# Tuning a helical minibinder against HpaR

The chosen site on HpaR, the homoprotocatechuate degradation operon regulator of Gammaproteobacteria, poses a problem of mixed chemistry. Basic and acidic side chains lie among polar and hydrophobic ones on helices and loops, and a binder must accommodate them all while competing with water. The binding predictions here, structures and outcomes alike, come from computation and not from measurement.

Target sequence: MEANQIEKLSEATERPQPPATRRALPMALLQARESVMSRFRPVLHEHGITEQQWRVMRVLSENDVLTAMAISEQANIFASSLSRILKTLEKHGLVVRLKSVDDARLTLIRLTEEGHDIIDQIAPESLSIYAKLEEELGGGERIELLISMLNELTELHHK

Starting binder, 64 residues: MHPLAKEFLRLLRAGEYEEAQAVFEQYEEEVMSNNGDLTKEEIAEYDDVYSLYEQMYLEHFAPQ

Each mutant is built on and compared with the incumbent, the best design so far. Residues belong to the binder unless assigned to the target.

## Mutant 1

E25K + S33I + D47A is predicted to weaken binding greatly, and yields no reliable model of the complex. Glu25 and Ser33 on helix 2 only graze the target. Asp47 on helix 3, however, hydrogen-bonds to target His45 and the backbone of target Glu51. Alanine can do neither, making it the likeliest cause.

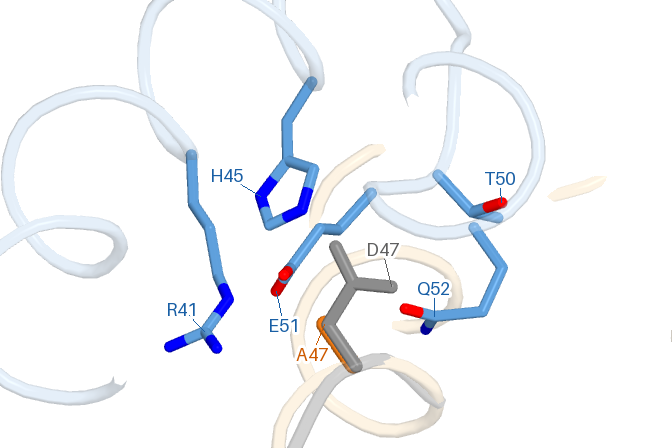
D47A overlaid on the incumbent's pose near target Arg41, His45 and Glu51, with the old side chain gray, the new one orange and target residues blue. Throughout, dashed lines are the polar contacts of just the one model drawn; the description keeps to bonds found in a majority of the models.

## Mutant 2

With E25R + E54Y, predicted affinity falls sharply and the binder's placement becomes uncertain. Glu54 on helix 3 forms salt bridges with target Arg33 and Arg55, which neutral tyrosine cannot replace. Arg25 may add repulsion near target Arg84.

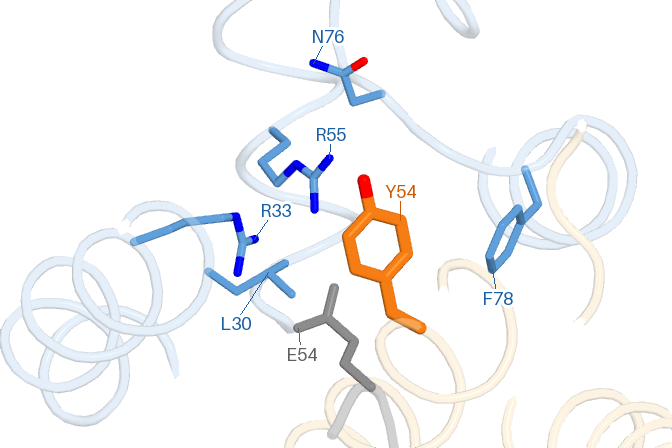
E54Y with target Arg33, Arg55 and Phe78.

## Mutant 3

E29Q + Y53F + L58E gives a predicted loss, without a dependable bound structure. Gln29 lacks the charge that pairs Glu29 with target Arg84, and Glu58 replaces a leucine that rests against nonpolar target Pro26 and Leu30. Either could be costly. Phe53 retains the ring with which Tyr53 meets target Phe78.

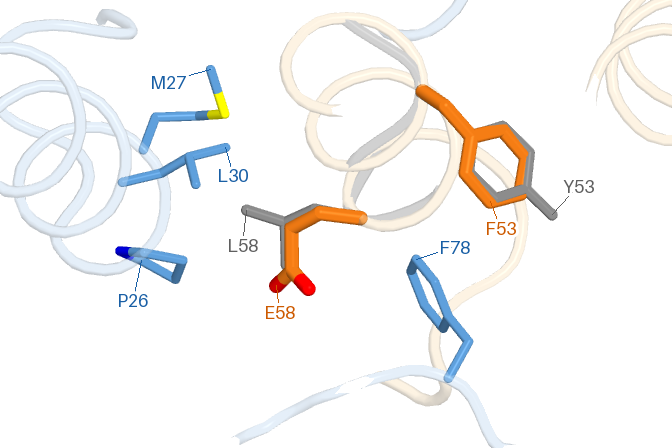
L58E + Y53F overlaid on the incumbent's pose, with target Pro26, Leu30 and Phe78.

## Mutant 4

E29D + Y50R is predicted to impair binding severely, leaving the complex poorly defined. Tyr50 on helix 3 lies against target Gln52 and Phe78, and arginine trades that aromatic surface for a flexible cation. Asp29 stays acidic but may be too short to reach target Arg84.

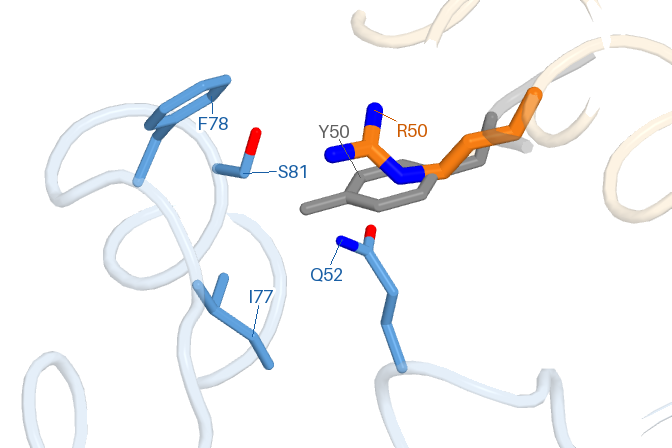
Y50R with target Gln52 and Phe78.

## Mutant 5

Predicted affinity falls for I43Y + Y50W + L52Y, and no trustworthy arrangement emerges. Ile43 on helix 3 sits against target His45, Gly48 and Thr50, while Leu52 has no persistent contact. The larger rings at 43 and 50 may not fit, so aromatic character alone seems insufficient at 50.

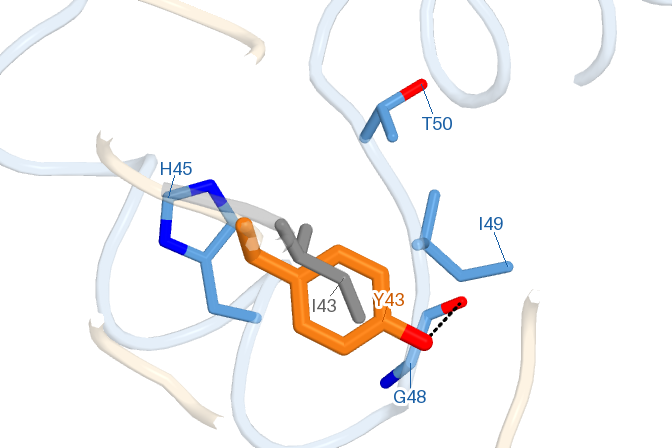
I43Y with target His45, Gly48 and Thr50.

## Mutant 6

M32R + Y50D + E54G brings a large predicted loss, and the binding mode is unresolved. Met32 on helix 2 contacts target Arg84 and Ile85, where arginine would set like charges together. The mutant also gives up the Tyr50 ring and the Glu54 salt bridges, and glycine may loosen helix 3.

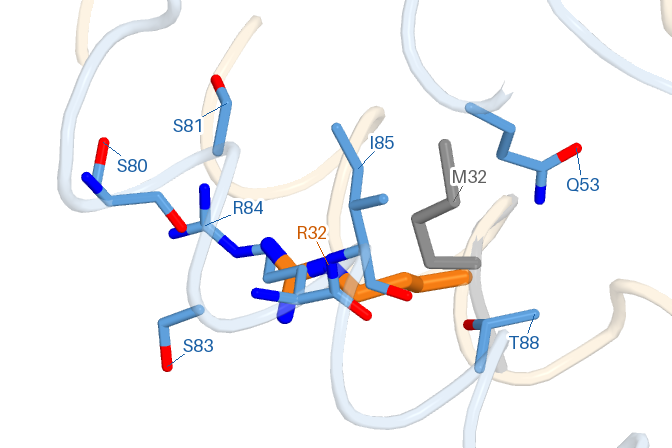
M32R overlaid on the incumbent's pose, with target Arg84, Ile85 and Thr88.

## Mutant 7

E28M + L52F is predicted to weaken binding substantially, with no credible complex. Glu28 on helix 2 hydrogen-bonds to target Ser81 and pairs with target Arg84. Methionine has similar reach but no carboxylate. Because Leu52 makes no lasting contact, E28M is the more probable cause.

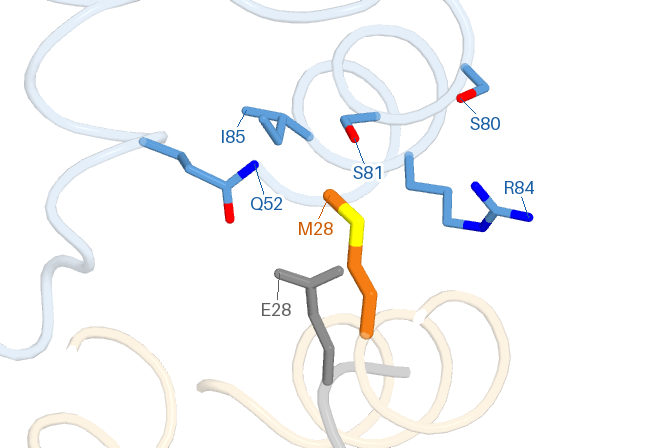
E28M with target Ser81 and Arg84.

## Mutant 8

For R13L + E28S + E54L, predicted affinity drops steeply and the binder finds no definite position. Arg13 on helix 1 is not a regular part of the interface. The other mutations remove the acids that engage target Arg84, Arg33 and Arg55, and serine's short, neutral hydroxyl is probably a poor substitute at 28.

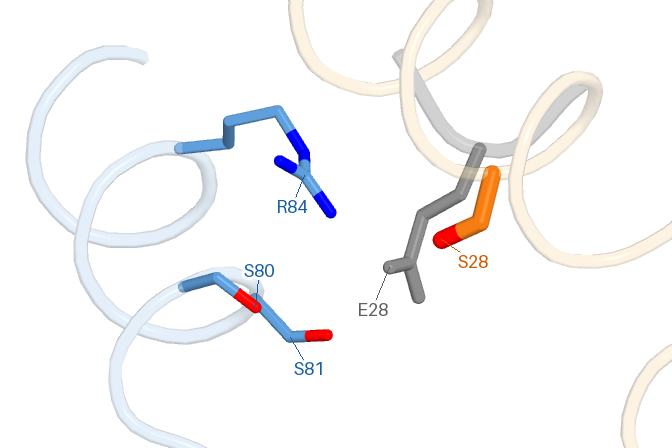
E28S with target Ser81 and Arg84.

## Mutant 9

I43M + A44S + S51T is predicted to strengthen binding, and the mutant becomes the incumbent. Met43 keeps the isoleucine's contacts and adds target Ile49, suggesting that a long, flexible chain follows this loop better. Position 44 still only brushes target His45, and Thr51 gives up the serine's hydrogen bond to target Glu34.

Elsewhere, Glu25 gains a hydrogen bond to target Ser80, Asn35 gains a backbone hydrogen bond with target His92, and Tyr46 reaches target Gln52. Met32 loses target Ile85, and Asp47 lies less snugly against target His45. No single mutation can be credited.

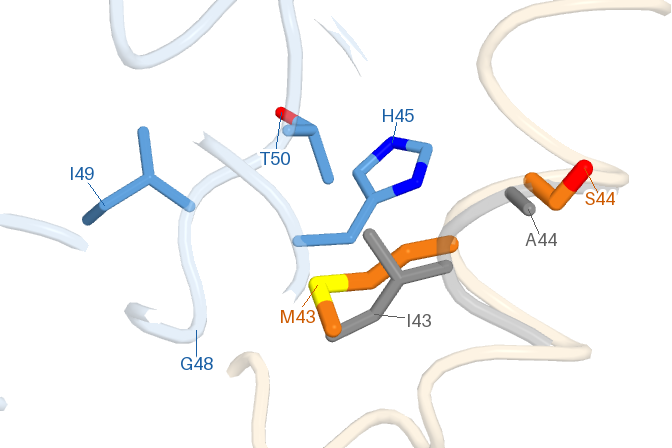
I43M + A44S with target His45, Gly48, Ile49 and Thr50.

## Mutant 10

A large predicted loss follows M32E + K40Y + M43L, whose complex cannot be modelled with confidence. Tyr40 cannot keep the salt bridge from Lys40 on helix 3 to target Glu46, and branched Leu43 may lack methionine's reach. Glu32 could in principle pair with target Arg84, but it puts a charge near target Ile85.

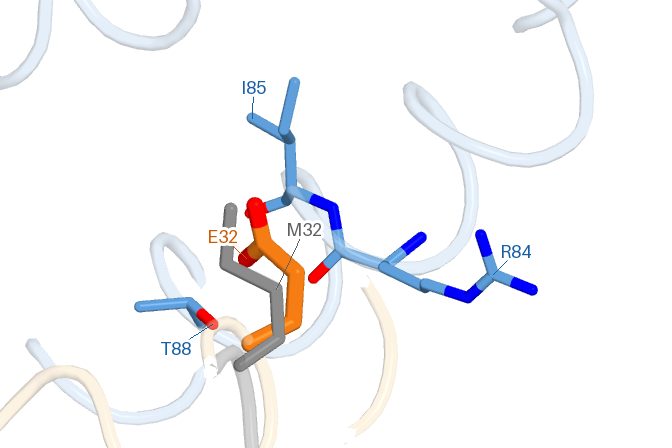
M32E overlaid on the incumbent's pose, with target Arg84, Ile85 and Thr88.

## Mutant 11

D47E + Y50F + E54L is predicted to impair binding heavily, and gives no settled structure. In the incumbent, Tyr50 hydrogen-bonds to the backbone of target Phe78, which phenylalanine cannot do. Glu47 extends a closely fitted carboxylate near the like charge of target Glu51. Leu54 forfeits the salt bridge to target Arg55, so the two conservative mutations cannot be judged separately.

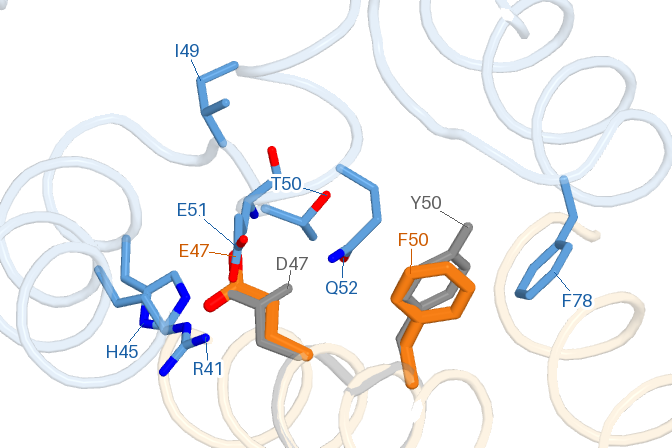
Y50F + D47E overlaid on the incumbent's pose, with target His45, Glu51 and Phe78.

## Mutant 12

Predicted affinity falls far with E29L + D47Q, and the docking is unreliable. Leu29 cannot form a salt bridge with target Arg84. Gln47 would relieve the repulsion from target Glu51, but its longer amide may miss the hydrogen bonds that aspartate makes.

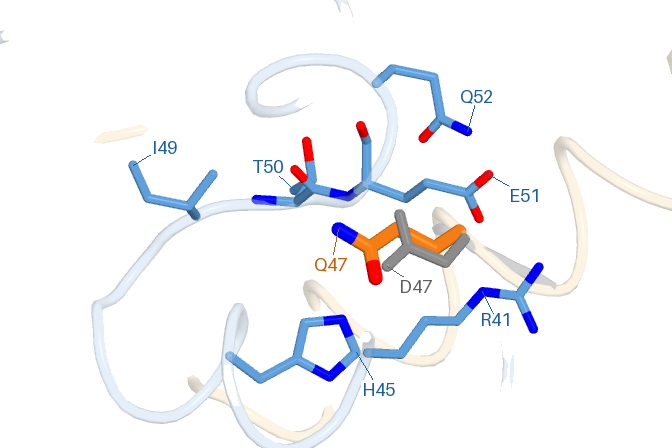
D47Q overlaid on the incumbent's pose, with target Arg41, His45 and Glu51.

## Mutant 13

Y53L + E54K is predicted to weaken binding. Both positions still contact target Phe78, but Lys54 turns the salt bridge with target Arg55 into a meeting of like charges. Its new hydrogen bonds to target Asn76 may compensate in part, as may a contact between Leu58 and target Leu30. Glu25 also loses its links to target Ser80 and Arg84.

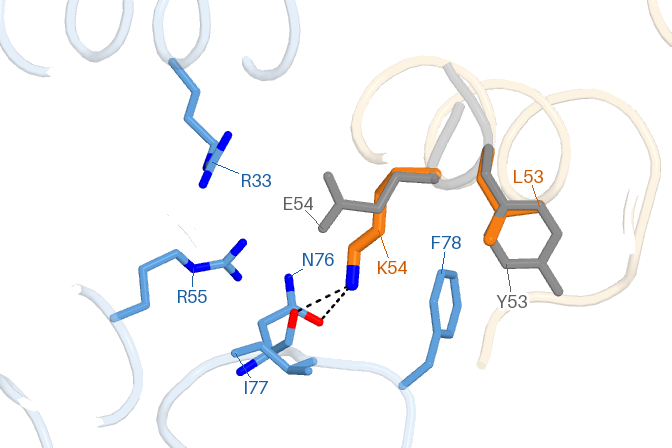
E54K + Y53L with target Arg55, Asn76 and Phe78.

## Mutant 14

M32L + Y53T produces a predicted gain, and both mutations are carried forward. Leu32 stays against target Arg84 and restores the contact with target Ile85 and the backbone hydrogen bond with target Thr88. Thr53 still touches target Phe78, which Phe24 on helix 2 now reaches too, while Asn35 loses its bond to target His92. Leucine may fit better, or threonine may make room around the target's ring, and the mutant does not separate these explanations.

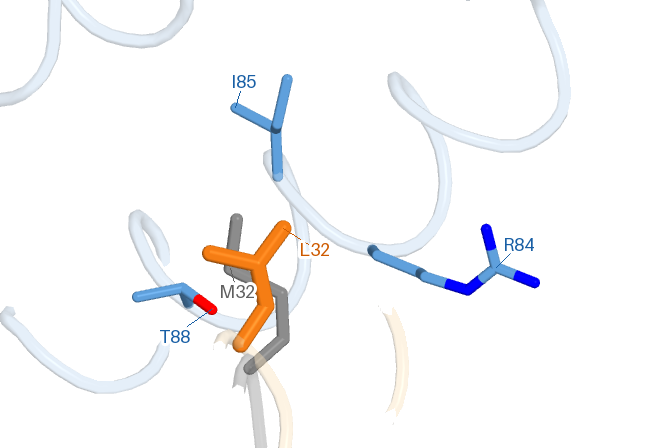
M32L with target Arg84, Ile85 and Thr88.

## Mutant 15

With Q21F + S33V, predicted affinity rises and the mutant replaces the incumbent. Neither original helix 2 residue holds a consistent contact. Phe21 now joins the cluster around target Phe78, and Val33 lies against target Arg84 and Lys87, presumably along their hydrocarbon stems. In the following loop, Asp37 and the Gly36 backbone gain hydrogen bonds to target His92, although Glu29 sits less closely against target Arg84. Added nonpolar contact plausibly explains the result.

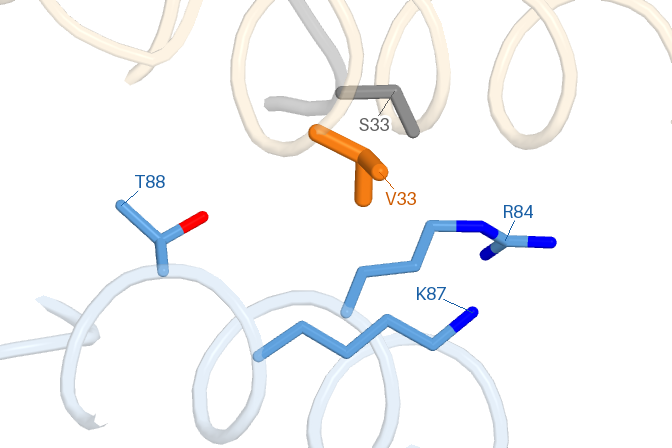
S33V with target Arg84, Lys87 and Thr88.

## Mutant 16

N35Q + G36S + D47Y is predicted to impair binding markedly, with no convincing bound state. Asn35 merely skims target Lys91, but replacing Gly36 could reshape the loop that meets target His92. Tyrosine is probably too bulky for the polar site of Asp47 between target Arg41, His45 and Glu51.

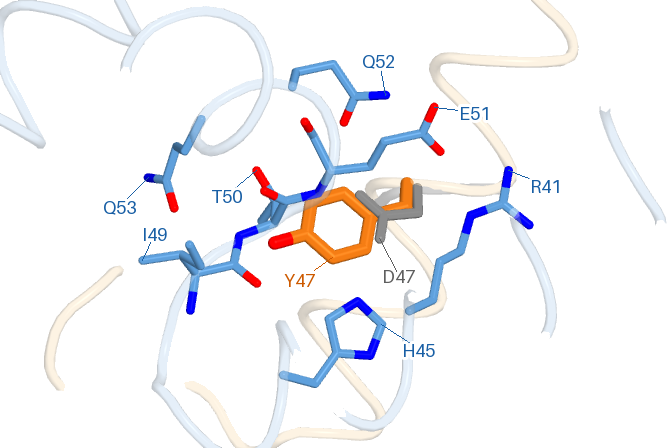
D47Y overlaid on the incumbent's pose, with target Arg41, His45 and Glu51.

## Mutant 17

L32T + V33A results in a predicted loss. Thr32 keeps only a marginal contact with target Arg84, losing target Ile85 and Thr88, and Ala33 disengages. Asn35 gains a hydrogen bond to target Lys91, while Gly36 loses its bond to target His92. The smaller side chains apparently leave this patch underfilled.

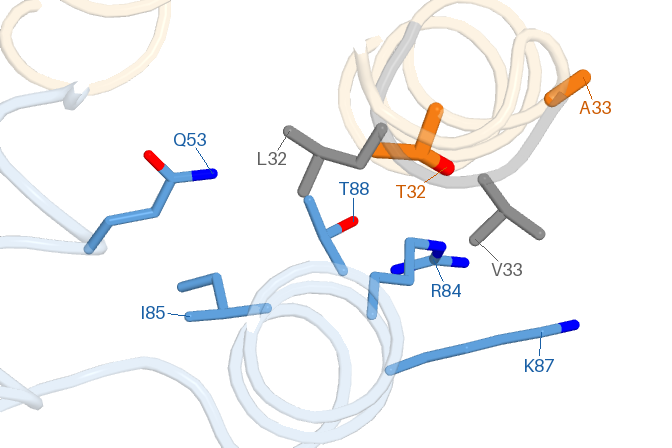
L32T + V33A with target Arg84, Ile85, Lys87 and Thr88.

## Mutant 18

Predicted affinity falls sharply for E28M + E54M, and the binder's orientation is in doubt. Methionine roughly preserves the length of each glutamate, but the salt bridges to target Arg84 and Arg55 and the hydrogen bond to target Ser81 all need polar groups it lacks. Shape alone seems inadequate at one or both sites.

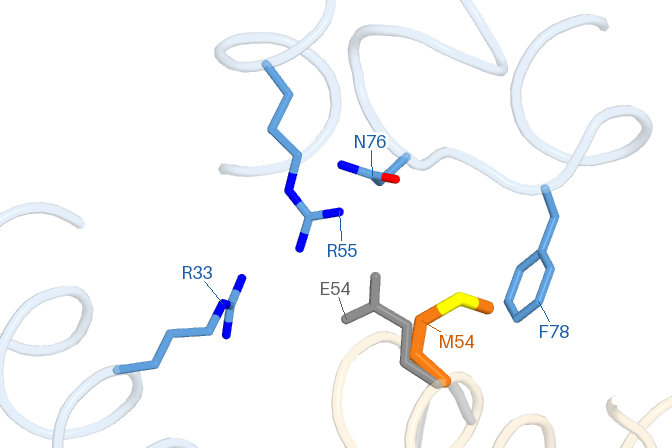
E54M overlaid on the incumbent's pose, with target Arg33, Arg55 and Phe78.

## Mutant 19

V33D + S44A + T53Y is predicted to weaken binding greatly. Despite its complementary charge, Asp33 abandons target Arg84 and Lys87 and only grazes target Lys91. Glu29 loses its salt bridge, while position 44 remains peripheral. Tyr53 contacts target Phe78, but Phe21 and Phe24 no longer do, suggesting that the restored ring crowds them out.

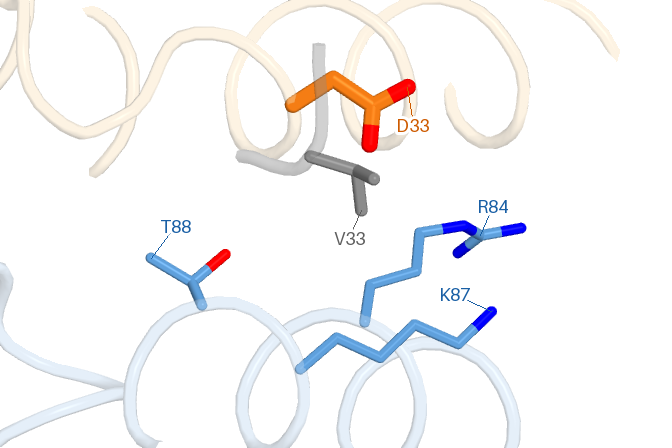
V33D with target Arg84, Lys87 and Thr88.

## The resulting design

Mutant 15 is the best design overall, carrying Q21F + M32L + S33V + I43M + A44S + S51T + Y53T. Its interface is modelled with confidence, and its predicted affinity is far above that of the starting binder.

Final sequence: MHPLAKEFLRLLRAGEYEEAFAVFEQYEEEVLVNNGDLTKEEMSEYDDVYTLTEQMYLEHFAPQ

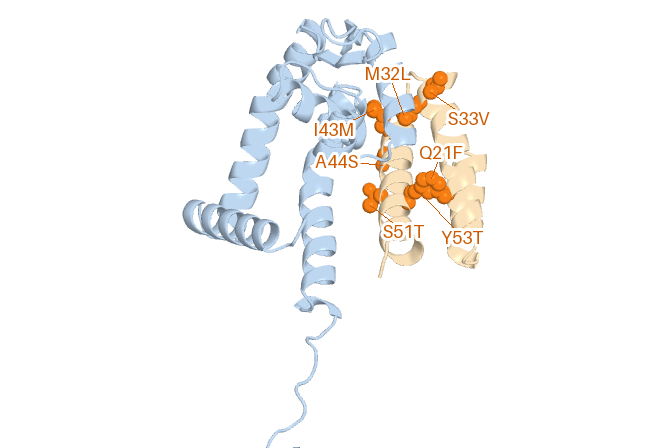
The final complex, with the target pale blue, the binder pale orange and side chains that differ from the start as orange spheres.

## What HpaR asks of a binder

Every mutant combines mutations, so preferences at single positions are inferences. The predictions favor a set of polar anchors: Glu28 for target Ser81 and Arg84, Glu29 and probably Glu25 beside the same arginine, Glu54 for target Arg55, and Asp47 for target His45 and the Glu51 backbone. Lys40 complements target Glu46, and Gly36 and Asp37 engage target His92.

Around these anchors, the predictions favor well-sized nonpolar groups. Target Phe78 gathers Phe21, Phe24, Tyr50 and Tyr57, with a small threonine at 53 and the Tyr50 hydroxyl bonded to the target backbone. Leu32 and Val33 cover the patch formed by target Arg84, Ile85 and Lys87, and flexible Met43 follows the target loop at Gly48 to Thr50.

The changes to avoid are neutralizing or reversing the anchoring acids, replacing Asp47 or Tyr50 even conservatively, adding a ring at 43 or 53, and shrinking or charging 32 and 33. Each appears only in mutants with a predicted loss.